User: The target is polynucleotide kinase from Alphaproteobacteria: MSRDKDKSKSGWIGVDLDGTLAYYDKWRGIEHVGDPIKLMCDRVRGWLTEGKEVKIFTARVTKPKNTIRDGGAQIRAVKAPIEAFCVKEFGVVLEITNVKDFQLIELWDDRAVQVARNTGKKEIWNAWDEGYEKALKDY

The starting binder is a nanobody: QVQLQESGGGLVQPGGSLRLSCAASGSDSPFIGIGWYRQPPGKQREWVATILANGKTQYADSVKGRFAISRDNAKNTVYLQMNDLKPEDTAVYYCNARFPFGESWGQGTQVTVSS

Computed backbone of the complex, before any changes:
């Protein structure tokens, strides 16, 4: 049974930047965002045309602890190159966050390990699902 | 092919209001966002406002609270309501539609804010 009578477009998809949307081999400073990864950027483009809410989910916007400086200026400097990347690739600004909230539907991240719900097992341990997908591709 | 046509520009006194319209015609293509850019005299074109496919809106800081973007899906038209206009808002305003693999631009409409 649905938990929400009006489920269309509820929640957001989180997408990591470095290594997921943009090529990443090492930290090169806040001004640098790598080249776009076409497959992932195309997914985001599709989601945006479907009206889905997409957010950049990145550690880059973690606030420095106990700074006296204007924290807003520091966060703006971190966000600016990411926003430029989004405008270049998608033509729109995407919200940038490092906060996981109850509206998160799914997370796309090169460092994530999917856990099968309520088991503690890695999803990739499900050899049946992997074999089924391989059979469909070969068919 | 999507074609965009702007209208509603003109001469207005400081503090006045204008509503720009952007009518879309042609093929029914899924879009990422539809919005407005402006090019002030002697300056580069700058982003103003966007409405996303899901209806959410985005604004440049310089217009936030004064401009409102909206879309009438039945008329396939996007509007920019511009209030409390200032001389700095003087520019050619362009409608832009962004698609997964391209974009469309209108021809532009002149807005002049002068006493």
């Amino acid at each position: 049974m649905s938990r929400d009578k009006d489920k269309s477009k509820s929640g957001w998809i989180g997408v990591d930047l470095d290594g997921t949307l943009a090529y990443y081999d090492k930290w090169r400073g806040i001004e640098h965002v790598g080249d776009p990864i076409k497959l992932m950027c195309d997914r985001v483009r599709g989601w945006l045309t479907e009206g889905k809410e997409v957010k950049i989910f990145t550690a880059r916007v973690t606030k420095p602890k106990n700074t006296i400086r204007d924290g807003g200026a520091q966060i703006r400097a971190v966000k600016a190159p990411i926003e430029a990347f989004c405008v270049k690739e998608f033509g729109v600004v995407l919200e940038i966050t490092n906060v996981k909230d109850f509206q998160l539907i799914e997370l796309w991240d090169d460092r994530a390990v999917q856990v099968a719900r309520n088991t503690g097992k890695k999803e990739i341990w499900n050899a049946w699902d992997e074999g089924y997908e391989k059979a469909l591709k070969d068919y | 092919q999507v074609q965009l046509q702007e209208s509603g520009g003109g001469l207005v006194q400081p503090g006045g209001s204008l509503r720009l319209s952007c009518a879309a015609s042609g093929s029914d293509s899924p879009f990422i966002g539809i919005g407005w850019y402006r090019q002030p005299p002697g300056k580069q074109r700058e982003w103003v406002a966007t409405i996303l496919a899901n209806g959410k809106t985005q604004y440049a800081d310089s217009v936030k609270g004064r401009f409102a973007i909206s879309r009438d899906n039945a008329k396939n038209t996007v509007y920019l309501q511009m209030n409390d206009l200032k001389p700095e808002d003087t520019a050619v305003y362009y409608c832009n539609a962004r698609f997964p693999f391209g974009e469309s631009w209108g021809q532009g409409t002149q807005v002049t804010v002068s006493s």

Where do they meet?

Reply: On a patch of target helices and loops. Binder I32 in CDR1 rests against target R45, L48 and V92, CDR2 reaches target V92 and V93, and CDR3 meets target D42, R45 and the K88 to G91 stretch. Numbering is sequential along each chain, not an antibody scheme. None of these binders has been made or assayed; all structures and outcomes are predictions.

User: What does a round with F31Y and L52I do?

Reply: Binder F31 grazes target L48 and T49, and L52 sits against target V92. Together the replacements bring a large predicted gain and become the current lead. Y31 grazes only T49, and I52 keeps V92. The pose shifts: binder W47 meets target V87 and V93, and binder T50 hydrogen-bonds to the target's G91 backbone, while binder N54 and K56 lose their links to target G51 and E53. The new seating may explain the gain, but neither replacement can take sole credit.

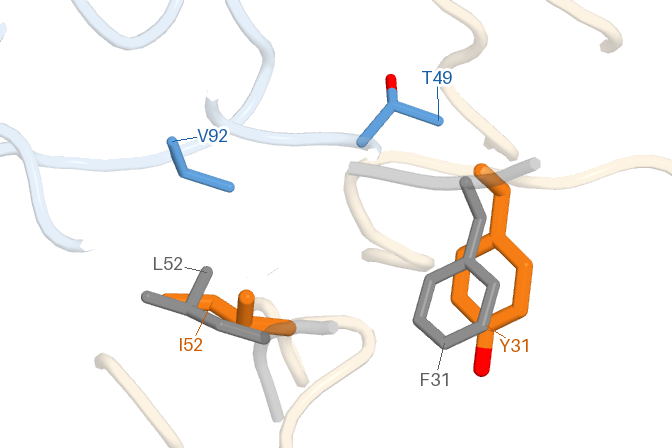
Binder F31Y and L52I with target T49 and V92, showing old side chains in gray, new ones in orange and target residues in blue. Each close-up shows one of several predicted models, with close polar atoms joined by dashes; some don't hold up in repeat predictions, and the text doesn't count them.

User: What about I32D with P100L?

Reply: Binder I32 touches target R45, L48 and V92, and P100 touches target T49. The pair is predicted to destabilize the complex greatly, and no reliable pose emerges. Burying a charge beside hydrophobic residues may be costly, though P100L could contribute.

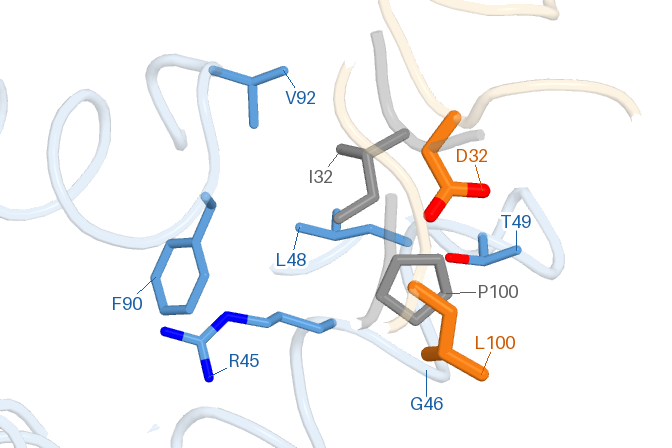
Binder I32D and P100L, overlaid on the earlier pose, with target R45, L48, T49 and V92.

User: And P100K alone?

Reply: Binder P100 leans on target T49. Lysine is predicted to stabilize the complex and joins the current lead. K100 lies against target R45 and G46, and binder I32 picks up T49. A flexible chain may follow this helix well while keeping its charge in water.

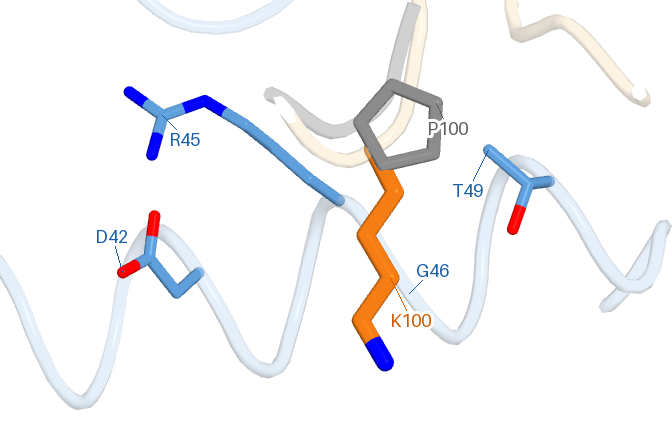
Binder P100K with target D42, R45, G46 and T49.

User: How does I32V fare?

Reply: Binder I32 now contacts target R45, L48, T49 and V92. Predicted stability is essentially unchanged, so the current lead stays. Valine keeps all but T49, suggesting that a smaller branched hydrophobic residue suffices.

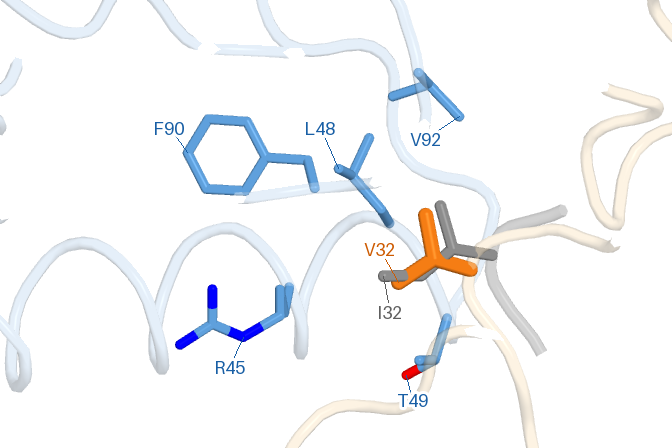
Binder I32V with target R45, L48, T49 and V92.

User: And I32M?

Reply: Starting from those same isoleucine contacts, this round gives a predicted loss. M32 keeps target R45 and L48 and reaches F90, but gives up T49 and V92. Unbranched methionine probably fits less snugly than isoleucine or valine.

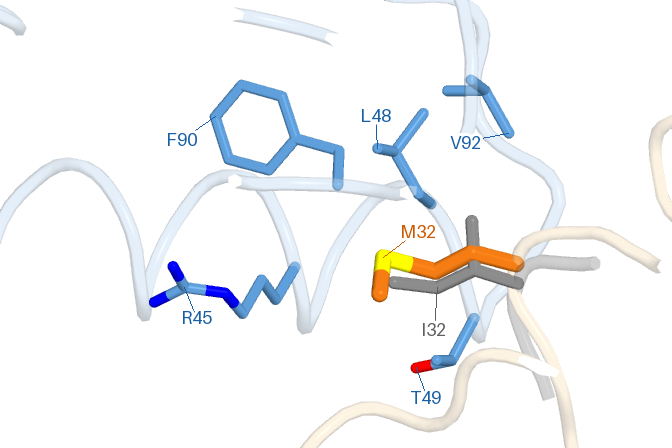
Binder I32M with target R45, L48, T49, F90 and V92.

User: What happens with Y31F and F101R?

Reply: Binder Y31 brushes target T49, and F101 brushes target D42. The combination is predicted to destabilize the complex. F31 still brushes T49, while R101 finds no lasting partner despite the nearby acid. These faint contacts leave the cause unclear.

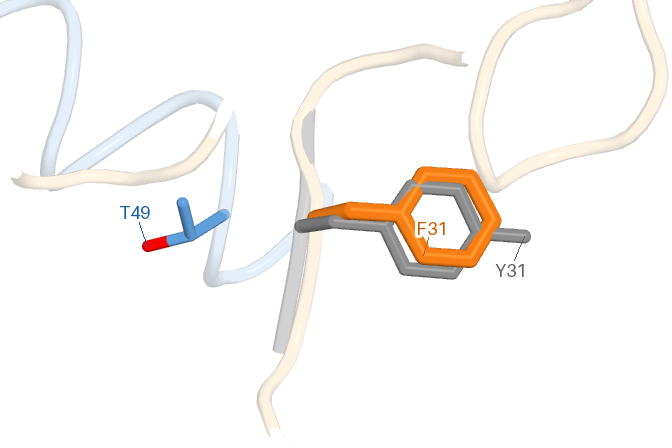
Binder Y31F with target T49.

User: How about D28T with R98K?

Reply: Binder D28 has no persistent target contact; R98 hydrogen-bonds to the target's K88 backbone and rests on F90 and G91. The result is a predicted gain, and both replacements enter the current lead. T28 also lacks a steady partner, while K98 lies along target E89, F90 and G91. Binder I32 trades target T49 for F90, and binder F101 settles onto target D42. Slimmer lysine may seat better, but removing the charge at 28 could also matter.

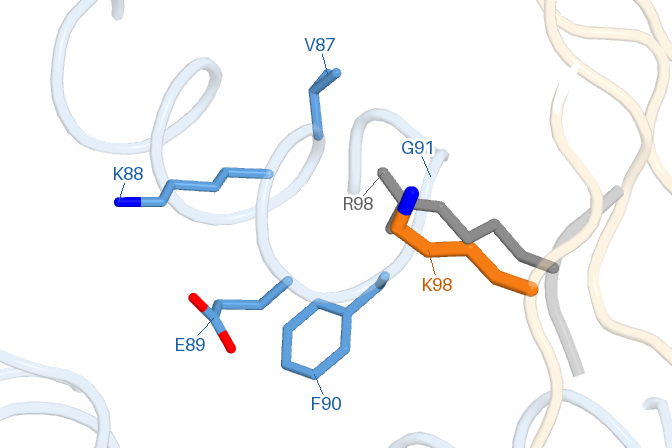
Binder R98K with target K88, E89, F90 and G91.

User: What does F99T do?

Reply: Binder F99 only skims target R45 and T49. Threonine produces a predicted loss. It skims the same residues, so contacts offer no explanation; perhaps the ring supports the shape of CDR3.

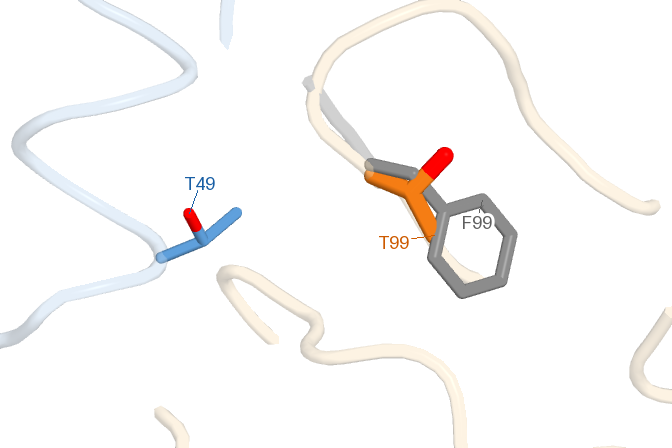
Binder F99T with target T49.

User: And F99I with F101M?

Reply: Binder F99 skims target R45 and T49, while F101 rests on target D42. This pair is predicted to destabilize the complex. I99 keeps the light contacts, but M101 merely grazes target K38 and D42. Losing either ring could be responsible.

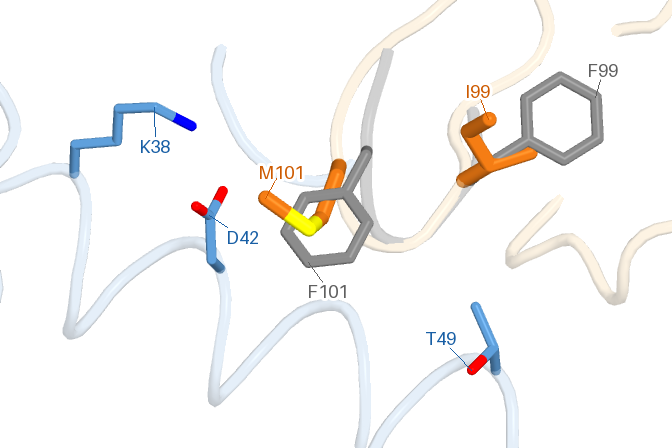
Binder F99I and F101M with target K38, D42 and T49.

User: What about I32M with F101W?

Reply: Binder I32 nestles among target R45, L48, F90 and V92, with F101 on target D42. A large predicted loss follows. M32 retains only L48 and F90, W101 just brushes target K38 and D42, and binder K100 loses target R45. Methionine was unfavorable alone in an earlier lead, and bulky tryptophan may compound the mismatch.

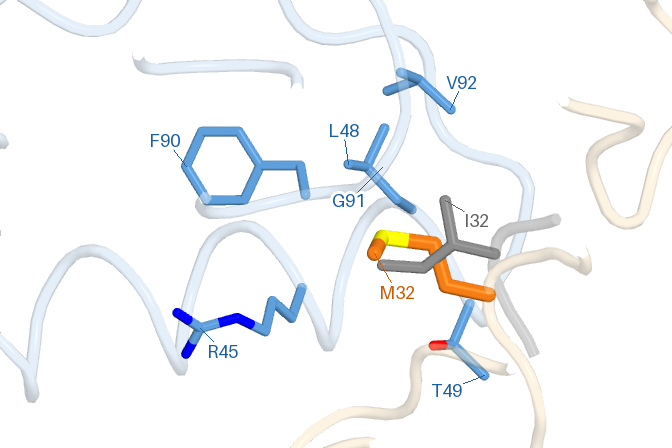
Binder I32M with target R45, L48, F90 and V92.

User: How does K100Y compare?

Reply: Binder K100 lies against target R45 and G46. Tyrosine is predicted to destabilize the complex. It keeps both contacts, but binder K98 loses target E89, F101 loses target D42, and I32 swaps target F90 for T49. The rigid ring may displace its neighbors, or the positive charge may be missed.

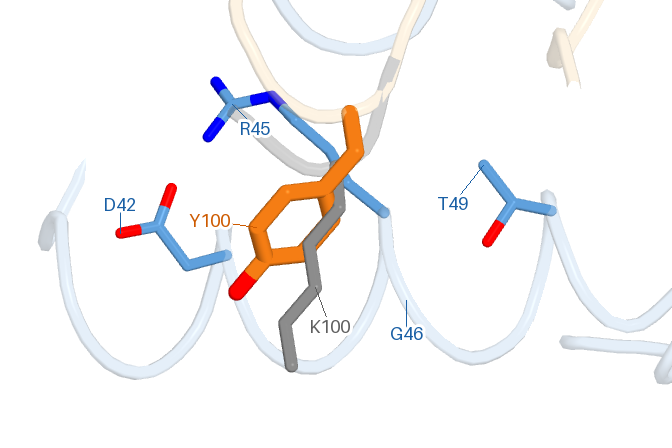
Binder K100Y with target D42, R45, G46 and T49.

User: And a round with T50Y and K100I?

Reply: Binder T50 hydrogen-bonds to the target's G91 backbone, and K100 meets target R45 and G46. The predicted loss is large, with no dependable pose to inspect. Tyrosine might crowd the target loop, though its effect cannot be separated from that of K100I.

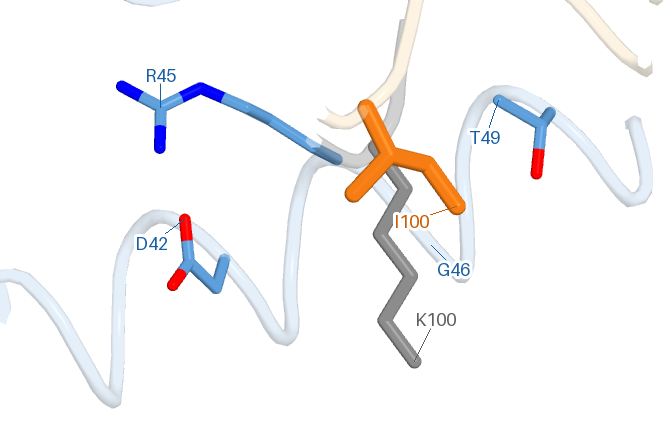
Binder K100I with target D42, R45, G46 and T49.

User: What comes of F99M with K100L?

Reply: Binder F99 lightly touches target R45 and T49, and K100 covers target R45 and G46. The round ends in a predicted loss. Each new residue keeps only R45, M99 faintly. Binder K98 gains a hydrogen bond to the target's K88 backbone but leaves E89, and binder F101 leaves target D42. The missing ring, the missing charge or both may unsettle CDR3.

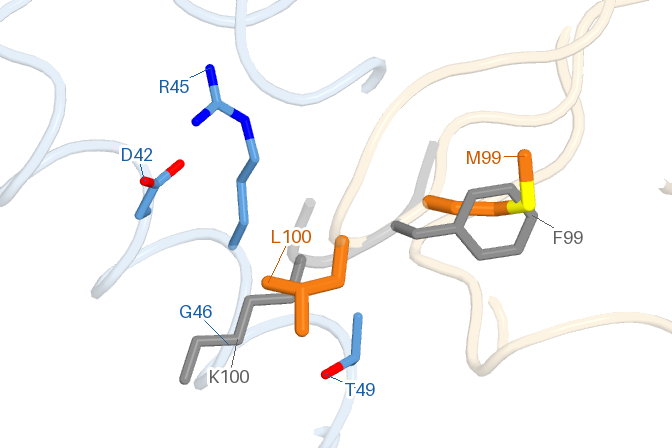
Binder F99M and K100L with target D42, R45, G46 and T49.

User: What about T50L alone?

Reply: Binder T50 supplies the hydrogen bond to target G91. Leucine is predicted to destabilize the complex sharply. L50 touches target V87 and V92, but the bond disappears, and binder Q58 and K100 lose target V92 and R45, respectively. Hydrophobic bulk apparently cannot substitute for a small, hydrogen-bonding side chain here.

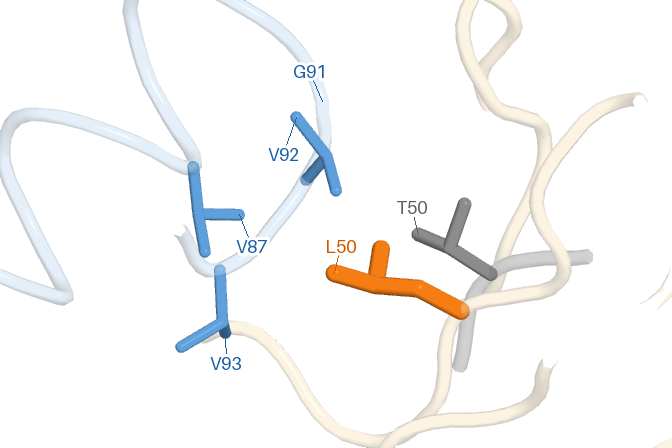
Binder T50L with target V87, G91, V92 and V93.

User: And I52F?

Reply: Binder I52 presses against target V92. Phenylalanine brings a large predicted loss, and the binder cannot be placed with confidence. The ring is probably too big for a space that accepts leucine or isoleucine.

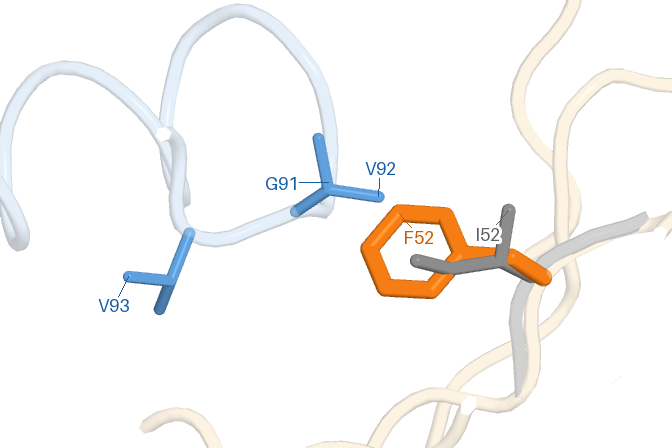
Binder I52F, overlaid on the earlier pose, with target G91, V92 and V93.

User: Which design comes out best overall?

Reply: The one carrying D28T, F31Y, L52I, R98K and P100K, with a large predicted gain over the start and a confidently modelled interface. Its sequence is: QVQLQESGGGLVQPGGSLRLSCAASGSTSPYIGIGWYRQPPGKQREWVATIIANGKTQYADSVKGRFAISRDNAKNTVYLQMNDLKPEDTAVYYCNAKFKFGESWGQGTQVTVSS

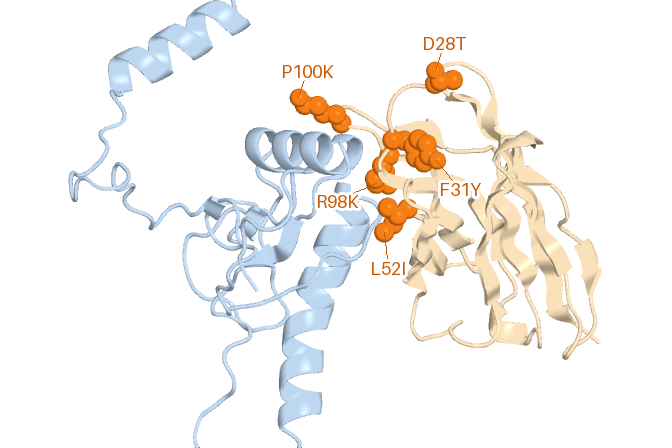
The final complex, with the target pale blue, the binder pale orange and side chains that differ from the start as orange spheres.

User: What does this target want from a binder?

Reply: The predictions favor a close fit around the target's G91 to V93 loop: small, polar T50 and the longer Q58 hydrogen-bond to its backbone from the binder, flanked by hydrophobic W47 and I52. Binder position 32 suits a compact, branched side chain, isoleucine or valine, against target R45, L48 and V92.

In CDR3, they favor lysine at 100 along target R45 and G46, and phenylalanine at 99 despite its sparse contacts. Binder K98 against target E89 to G91 and binder F101 against target D42 also appear suitable, though their support comes only from paired replacements.

They argue against bulk at binder positions 50 and 52, methionine or probably a charge at 32, and tyrosine at 100. At this site, fit appears to matter more than added hydrophobic surface.